# Side-chain swaps in a minibinder against a Chloroflexota VOC domain

The binder covers a surface of strands and loops on a VOC domain-containing protein from Chloroflexota, where aromatic and aliphatic side chains lie among charged ones. All structures and binding outcomes here come from computation, and none has been measured.

Target: MVTNFAGIIIWTNNFPTLTSFYKKILYKIPYSEKTNFISFKKDSFRLGIGTHSKVHDSNQDPYRIMINLKVSNIYEEAQRFKEMGIIFIRTVEKEHWGGLICTFNDPDNNIIQLLQFPEI

Starting binder: DDDDDEDETEEEIERKLRRALRLLGRFLEYVRNNGGGPFGVDTEEVFEFFAEKIRKLLERRARRQ

Modelled complex:
């Protein structure tokens, strides 16, 4: 029986660029850092980034998998990302239920979404 | 015009309750009208967020009565 979601690995042929990007947006030291593989950890879930010989291109169908990240202050993060040169697919917008969302790509064309719940 | 700390008035608690219920109502109407939540949003997580906020507000109101 499946007992937990252990994590996701992003395999890439662009390791230096992709790892630099994720270090910057997550603003964290990797949990593990090796020559061709790094990981970030939150609780029991791990996000890995690694080189894989069978990966030759960026994401050709970017809406297949979306990376959702919760943030405590989406306006501050969006401003920080803008200053890093990130181009937003969707700039920060307030949903009708009060949630705040924005969307952008990583260097491999994977889609990342930020989510902040409304303050009550 | 108080903050969310210990000096919260009964009137402020009621205003927050009405706001939480209004926003939850908008979310639930979206789900009903669209057969699911907004793209990239976990409907159970949003419901749990509002339920917990409302539960805490009701507890605070009960303490002040």
């Amino acid at each position: 029986m499946v007992t937990n979601f252990a994590g996701i690995i992003i395999w890439t042929n662009n390791f230096p660029t992709l790892t630099s990007f994720y270090k910057k947006i997550l603003y964290k030291i990797p949990y593990s850092e090796k020559t061709n593989f790094i990981s970030f950890k939150k609780d029991s879930f791990r996000l890995g980034i690694g080189t894989h010989s069978k990966v030759h291109d960026s994401n050709q169908d970017p809406y297949r998998i979306m990376i959702n990240l919760k943030v405590s202050n989406i306006y501050e993060e969006a401003q920080r990302f803008k200053e890093m040169g990130i181009i937003f697919i969707r700039t920060v917008e307030k949903e009708h239920w009060g949630g705040l969302i924005c969307t952008f790509n990583d260097p491999d064309n994977n889609i990342i979404q930020l989510l902040q719940f409304p303050e009550i | 015009d108080d903050d969310d700390d210990e000096d919260e008035t009964e009137e402020e608690i009621e205003r927050k309750l009405r706001r939480a219920l209004r926003l939850l109502g908008r979310f639930l109407e979206y789900v009903r009208n669209n057969g699911g939540g907004p793209f990239g949003v976990d409907t159970e997580e949003v419901f749990e967020f509002f339920a917990e906020k409302i539960r805490k507000l009701l507890e605070r109101r009960a303490r002040r009565q």

The binder's two helices meet target H96, W97 and F117 through I120, while their connecting loop reaches M66 and Q113. Residues numbered 63 or higher below are the target's, and the rest are the binder's. Each mutant is compared with the baseline, the best design so far.

## 1. L23D/F50Q

L23 in helix 1 and F50 in helix 2 both rest against target W97 and P118, and L23 also meets G98. The mutant is computed to be strongly unfavorable. It has no reliable pose, plausibly because polar groups are costly to bury against these nonpolar rings.

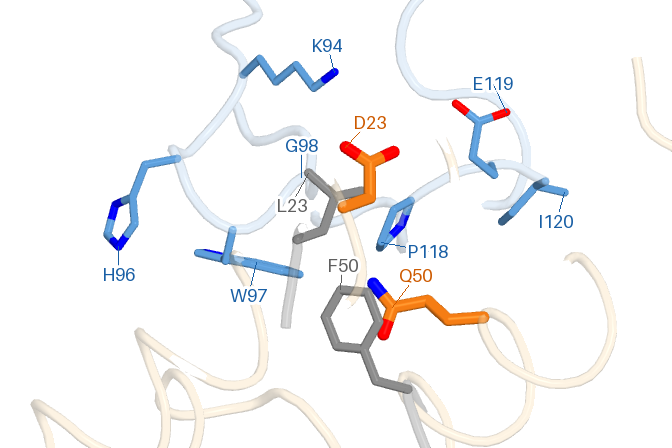
L23D/F50Q near target W97 and P118, with old side chains gray, new ones orange and target residues blue. In every panel, a dashed line is a polar contact in that particular model; the text follows the consensus of the predictions, so the two can differ.

## 2. Y30M/E45P/F50Y/K53H

Y30 in helix 1 has no stable target contact. In helix 2, E45 touches F117 and forms a salt bridge with K70, F50 meets W97 and P118, and K53 meets I120. The computed effect is unfavorable, and the pose is uncertain. Proline removes a charge and may distort the helix, though any of the swaps could contribute.

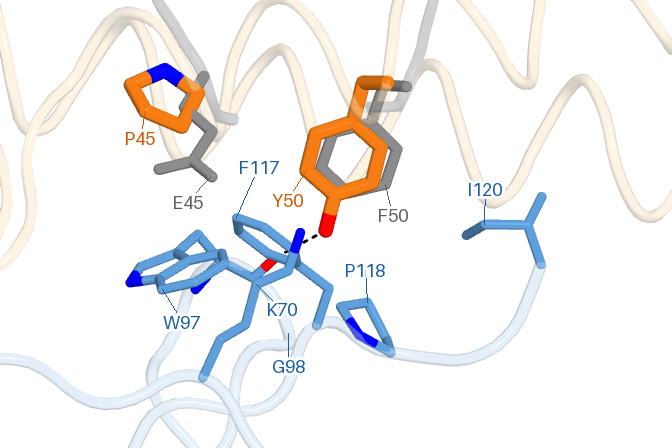
F50Y and E45P with target K70, W97, F117 and P118.

## 3. K16F/K53L

These lysines, one on each helix, lie against target I120. Replacing them is computed to be highly unfavorable. No dependable pose emerges to explain why, but I120 ends the target sequence, and positive charge may suit its terminal carboxylate.

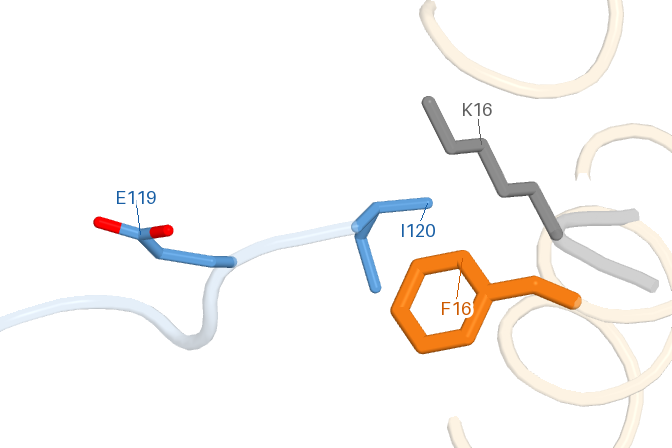
K16F beside target E119 and I120, with the mutant laid onto the earlier design's pose.

## 4. L23M/R26I/F49M

L23 touches target W97, G98 and P118, while R26 in helix 1 hydrogen-bonds to the H96 backbone. F49 in helix 2 covers F117, P118 and I120. This combination is computed to be unfavorable. Its placement is unresolved, but losing both a hydrogen-bond donor and an aromatic ring is a possible cause.

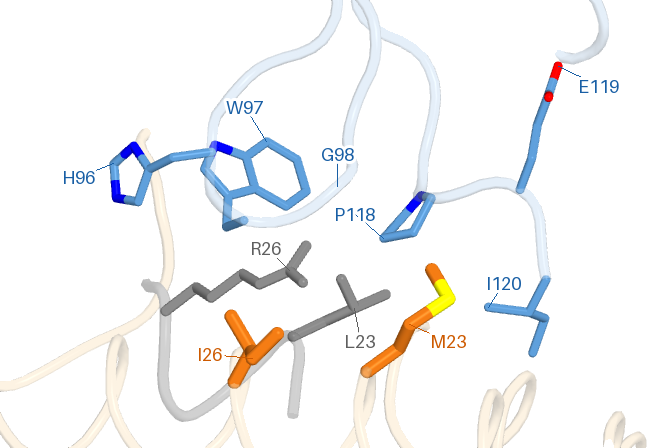
L23M and R26I near target H96, W97 and P118.

## 5. V31A/E44D/F49W

V31 in helix 1 and E44 in helix 2 make no lasting target contact, whereas F49 covers F117, P118 and I120. The mutant is computed to be favorable and becomes the baseline. W49 keeps those partners, perhaps covering them more fully with its larger ring, although its effect is not isolated. R26 and Y30 gain contact with W97, and R19 with I120, while L23 leaves P118.

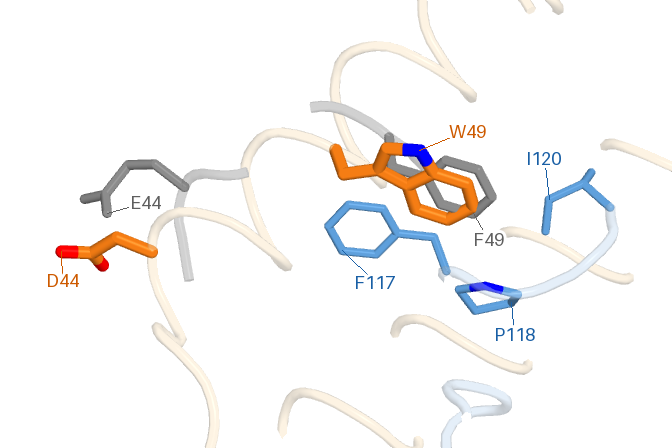
F49W and E44D, shown with target F117, P118 and I120.

## 6. L23F/F27H/Y30W/K53R

L23, F27 and Y30 line helix 1 against target W97, and K53 touches I120. Together the swaps are computed to be unfavorable. F23 adds G98 and I120, and H27 and R53 hydrogen-bond to H96 and the I120 backbone, respectively. However, W30 moves from W97 to H96, and R26 loses its hold on H96, suggesting that the new rings displace a useful arrangement.

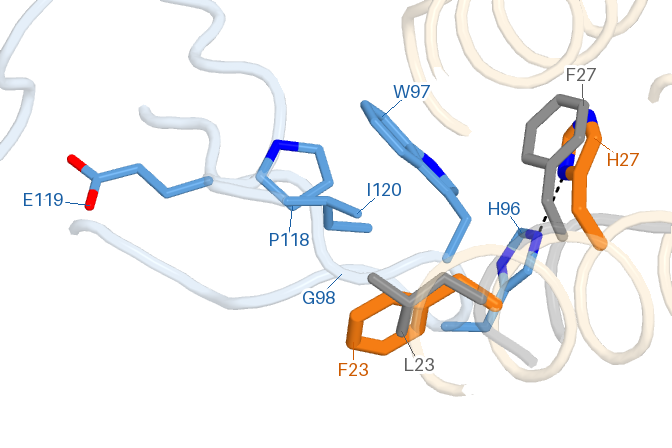
L23F and F27H near target H96, W97, G98 and I120.

## 7. G36K/G40P/K56R

G36 in helix 1 and K56 in helix 2 lack steady partners, while loop residue G40 makes a backbone hydrogen bond to target Q113. The computed result is favorable, and all three swaps carry forward. P40 preserves the bond, F39 gains I111, and K36 and R56 remain unengaged. Proline may help by stiffening the loop in its bound shape.

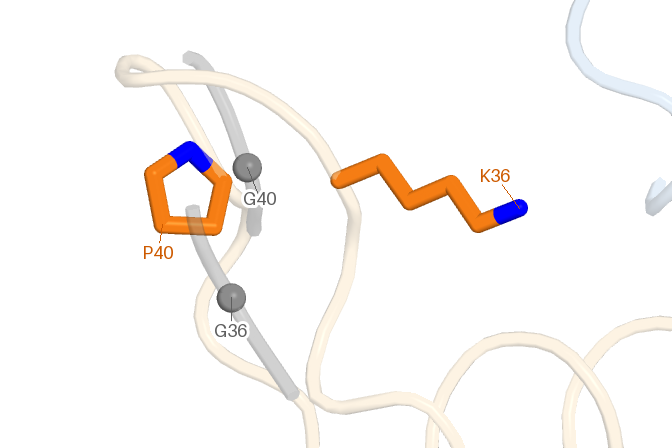
G40P and G36K, with no target residue close enough to draw.

## 8. P38L/F47H

Loop residue P38 only grazes target Y63, and F47 in helix 2 has no regular target contact. This pair is computed to be favorable and joins the baseline. L38 now lies against Y63, so its longer nonpolar side chain is the likelier contributor, since H47 finds no partner.

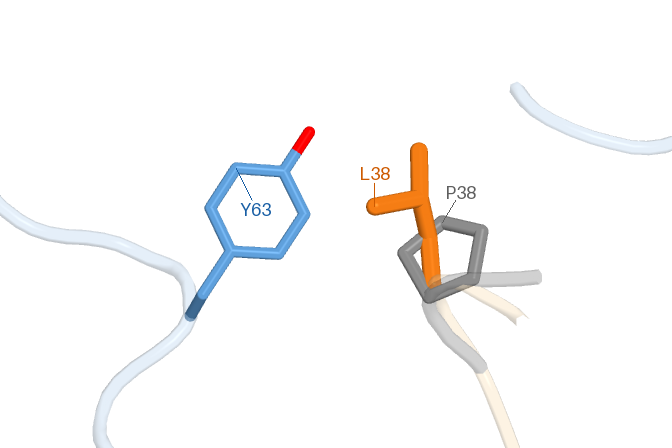
P38L beside target Y63.

## 9. R26Y/F39M

R26 touches target H96 and W97 and bonds to the H96 backbone. In the loop, F39 sits among Y63, M66, I89, T103 and I111, with a backbone bond to Q113. The change is computed to be strongly unfavorable. Y26 keeps its neighbors but loses its hydrogen bond, M39 disengages, and L38 leaves Y63. Flexible methionine may fill this largely hydrophobic pocket less well than a flat ring.

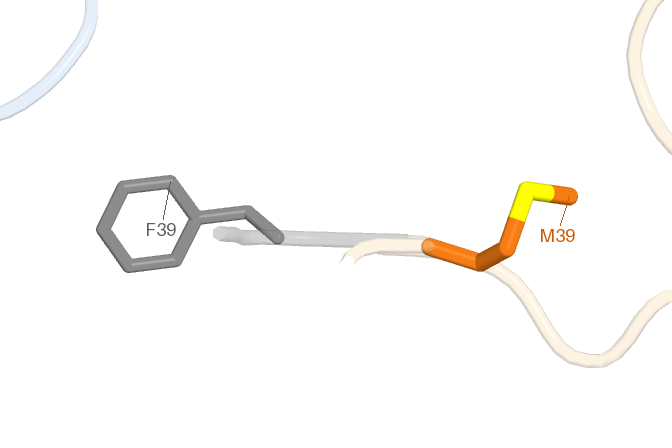
F39M, with the old binder laid onto the new pose and no target residue near enough to draw.

## 10. E6P/R26Y/F39S/E52N

E6 near the N-terminus and E52 in helix 2 have no consistent target partners. R26 holds H96 and W97, and F39 occupies its pocket. The computed outcome is unfavorable. Again Y26 lacks the hydrogen bond, and positions 38 and 39 detach. Serine is probably too small and polar for the pocket, though the contacts do not explain why the penalty is milder than in mutant 9.

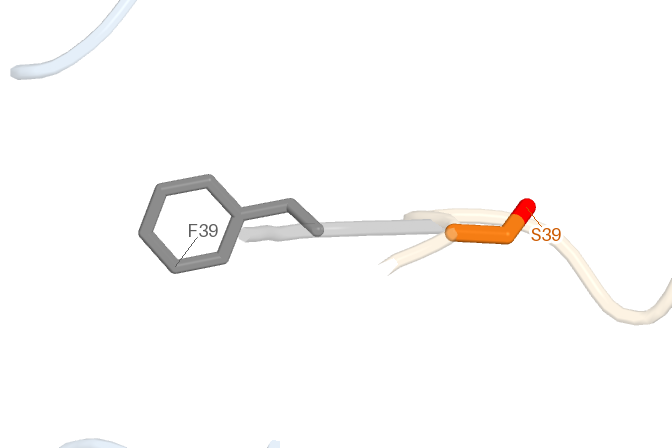
F39S, with the old binder laid onto the new pose and no target residue within drawing range.

## 11. E10L/V41I/E52N/E59A

Loop residue V41 touches target W97 and I101, while E10 in helix 1 and E52 and E59 in helix 2 have no steady contacts. These swaps are computed to be favorable and form the new baseline. I41 keeps W97 but loses I101, R19 leaves I120, and R26 adds a hydrogen bond to H96. That bond, a closer fit at W97 or reduced negative charge could account for the gain.

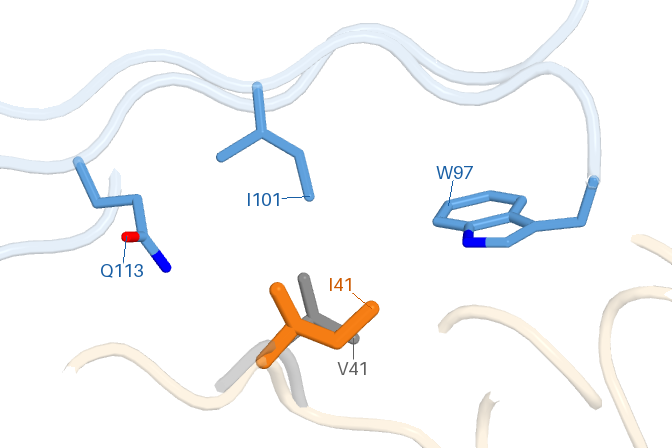
V41I with target W97, I101 and Q113.

## 12. R19F/A20V/F39L

In helix 1, R19 bonds to the target E119 backbone, close to the like-charged K94, and A20 touches I120. F39 fills the pocket by M66. The mutant is computed to be markedly unfavorable. F19 and V20 both meet I120, but the E119 bond and the added R26 bond disappear, and L38 and L39 are off the target. Hydrophobicity alone appears insufficient at position 39.

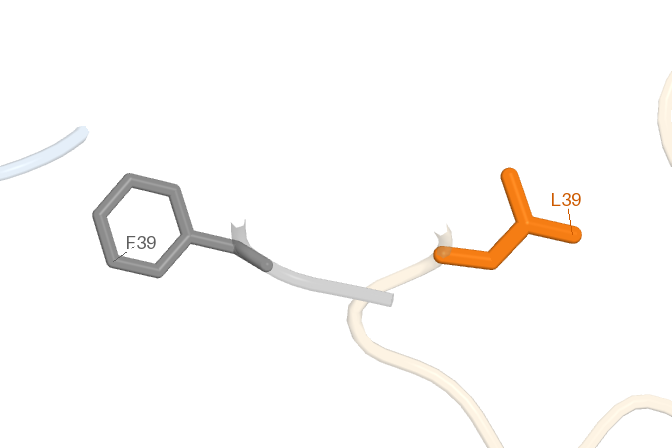
F39L, with the old binder laid onto the new pose and no target residue close enough to show.

## 13. A31V/I41V/H47Y/A59E

Of these residues, only I41 steadily touches the target, at W97. Three of the swaps restore starting residues. The computed effect is strongly unfavorable. V41 keeps W97 and adds L115, but R26 and Y30 lose W97, and R26 loses its added H96 bond. Valine at 31, next to Y30, may shift helix 1, which would also fit the contacts gained in mutant 5.

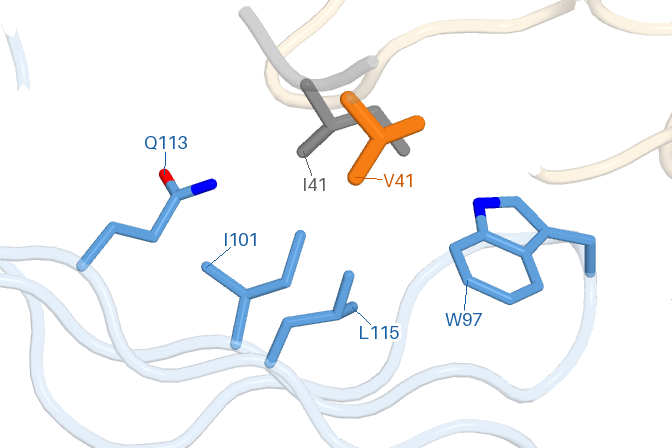
I41V among target W97, I101, Q113 and L115.

## 14. Y30K/F39L

Y30 rests against target E95 and W97, and F39 sits in its pocket. The pair is computed to be highly unfavorable. K30 forms a salt bridge with E95 but gives up W97, and R26 loses its added bond. Positions 38 and 39 detach once more, suggesting that the new charge pair cannot make up for the lost aromatic contacts.

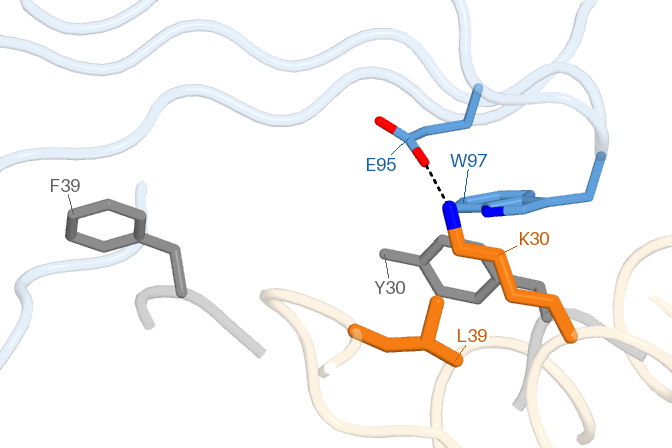
F39L and Y30K with target E95 and W97, the old binder laid onto the new pose.

## 15. L38I/E45Y/W49R

L38 touches target Y63, E45 meets F117 and pairs with K70, and W49 spans F117, P118 and I120. This set is computed to be strongly unfavorable. I38 retains Y63, but Y45 lies against K70 and L115 without a salt bridge, and R49 keeps only F117. Lost charge pairing and reduced nonpolar coverage probably both matter.

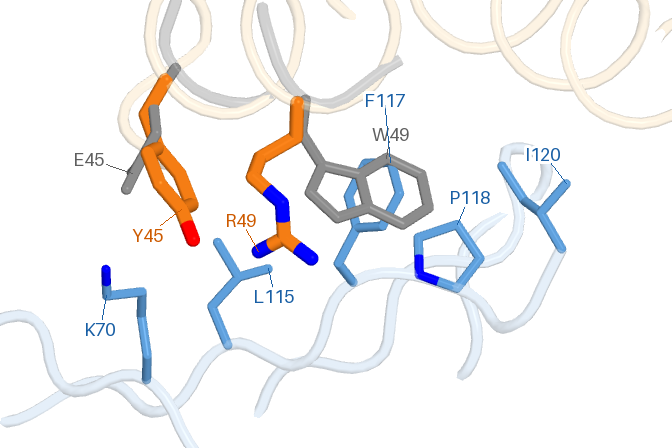
E45Y and W49R with target K70, L115, F117, P118 and I120.

## 16. K16R/R19I/F27Y/E45L

K16 touches target I120, R19 bonds to the E119 backbone, F27 meets W97, and E45 pairs with K70 beside F117. The computed outcome is sharply unfavorable. R16 gains a bond to the I120 backbone, and Y27 retains W97. However, I19 trades the E119 bond for contact with I120, L45 keeps only F117, and R26 loses its added bond. These polar losses likely outweigh the gains.

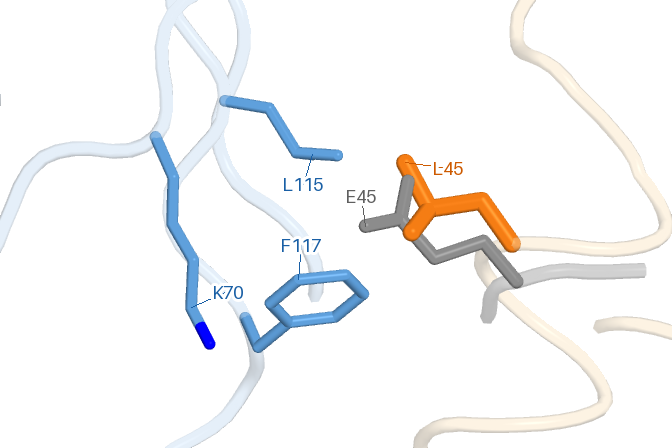
E45L with target K70, L115 and F117.

## What this target wants from a binder

The best design is mutant 11, which accumulates the swaps of mutants 5, 7, 8 and 11. It has a confidently modelled interface and is computed to be far more favorable than the start.

Final binder: DDDDDEDETLEEIERKLRRALRLLGRFLEYARNNGKGLFPIDTDEVHEWFANKIRRLLARRARRQ

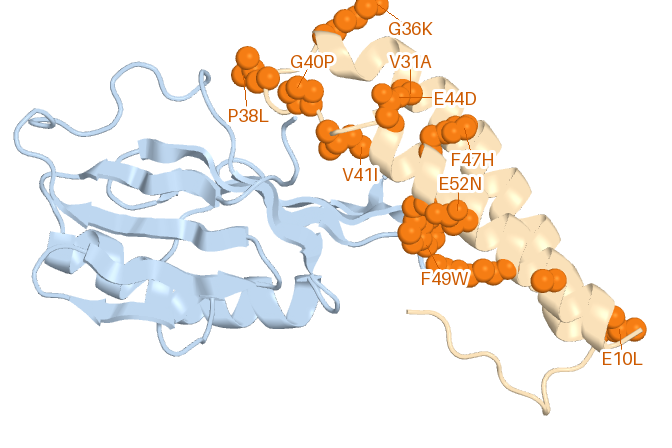
The final complex, with the target pale blue, the binder pale orange and side chains that differ from the start as orange spheres.

The predictions favor surrounding target W97 with binder L23, F27, Y30, I41, V46 and F50, and covering F117, P118 and I120 with a broad aromatic such as W49. In the loop, they favor F39 in the pocket by M66, L38 against Y63, and P40 with its backbone bond to Q113. The preferred polar contacts are R26 to H96, R19 to the E119 backbone and E45 to K70, with K16 and K53 flanking I120.

The predictions argue against replacing F39 with methionine, serine or leucine, removing the acid at 45, placing charged or strongly polar groups at 23, 49 or 50, and making the interface's basic residues hydrophobic. Because every mutant combines swaps, these preferences remain inferences, best supported at positions 39 and 45, where different replacements repeatedly accompany unfavorable predictions.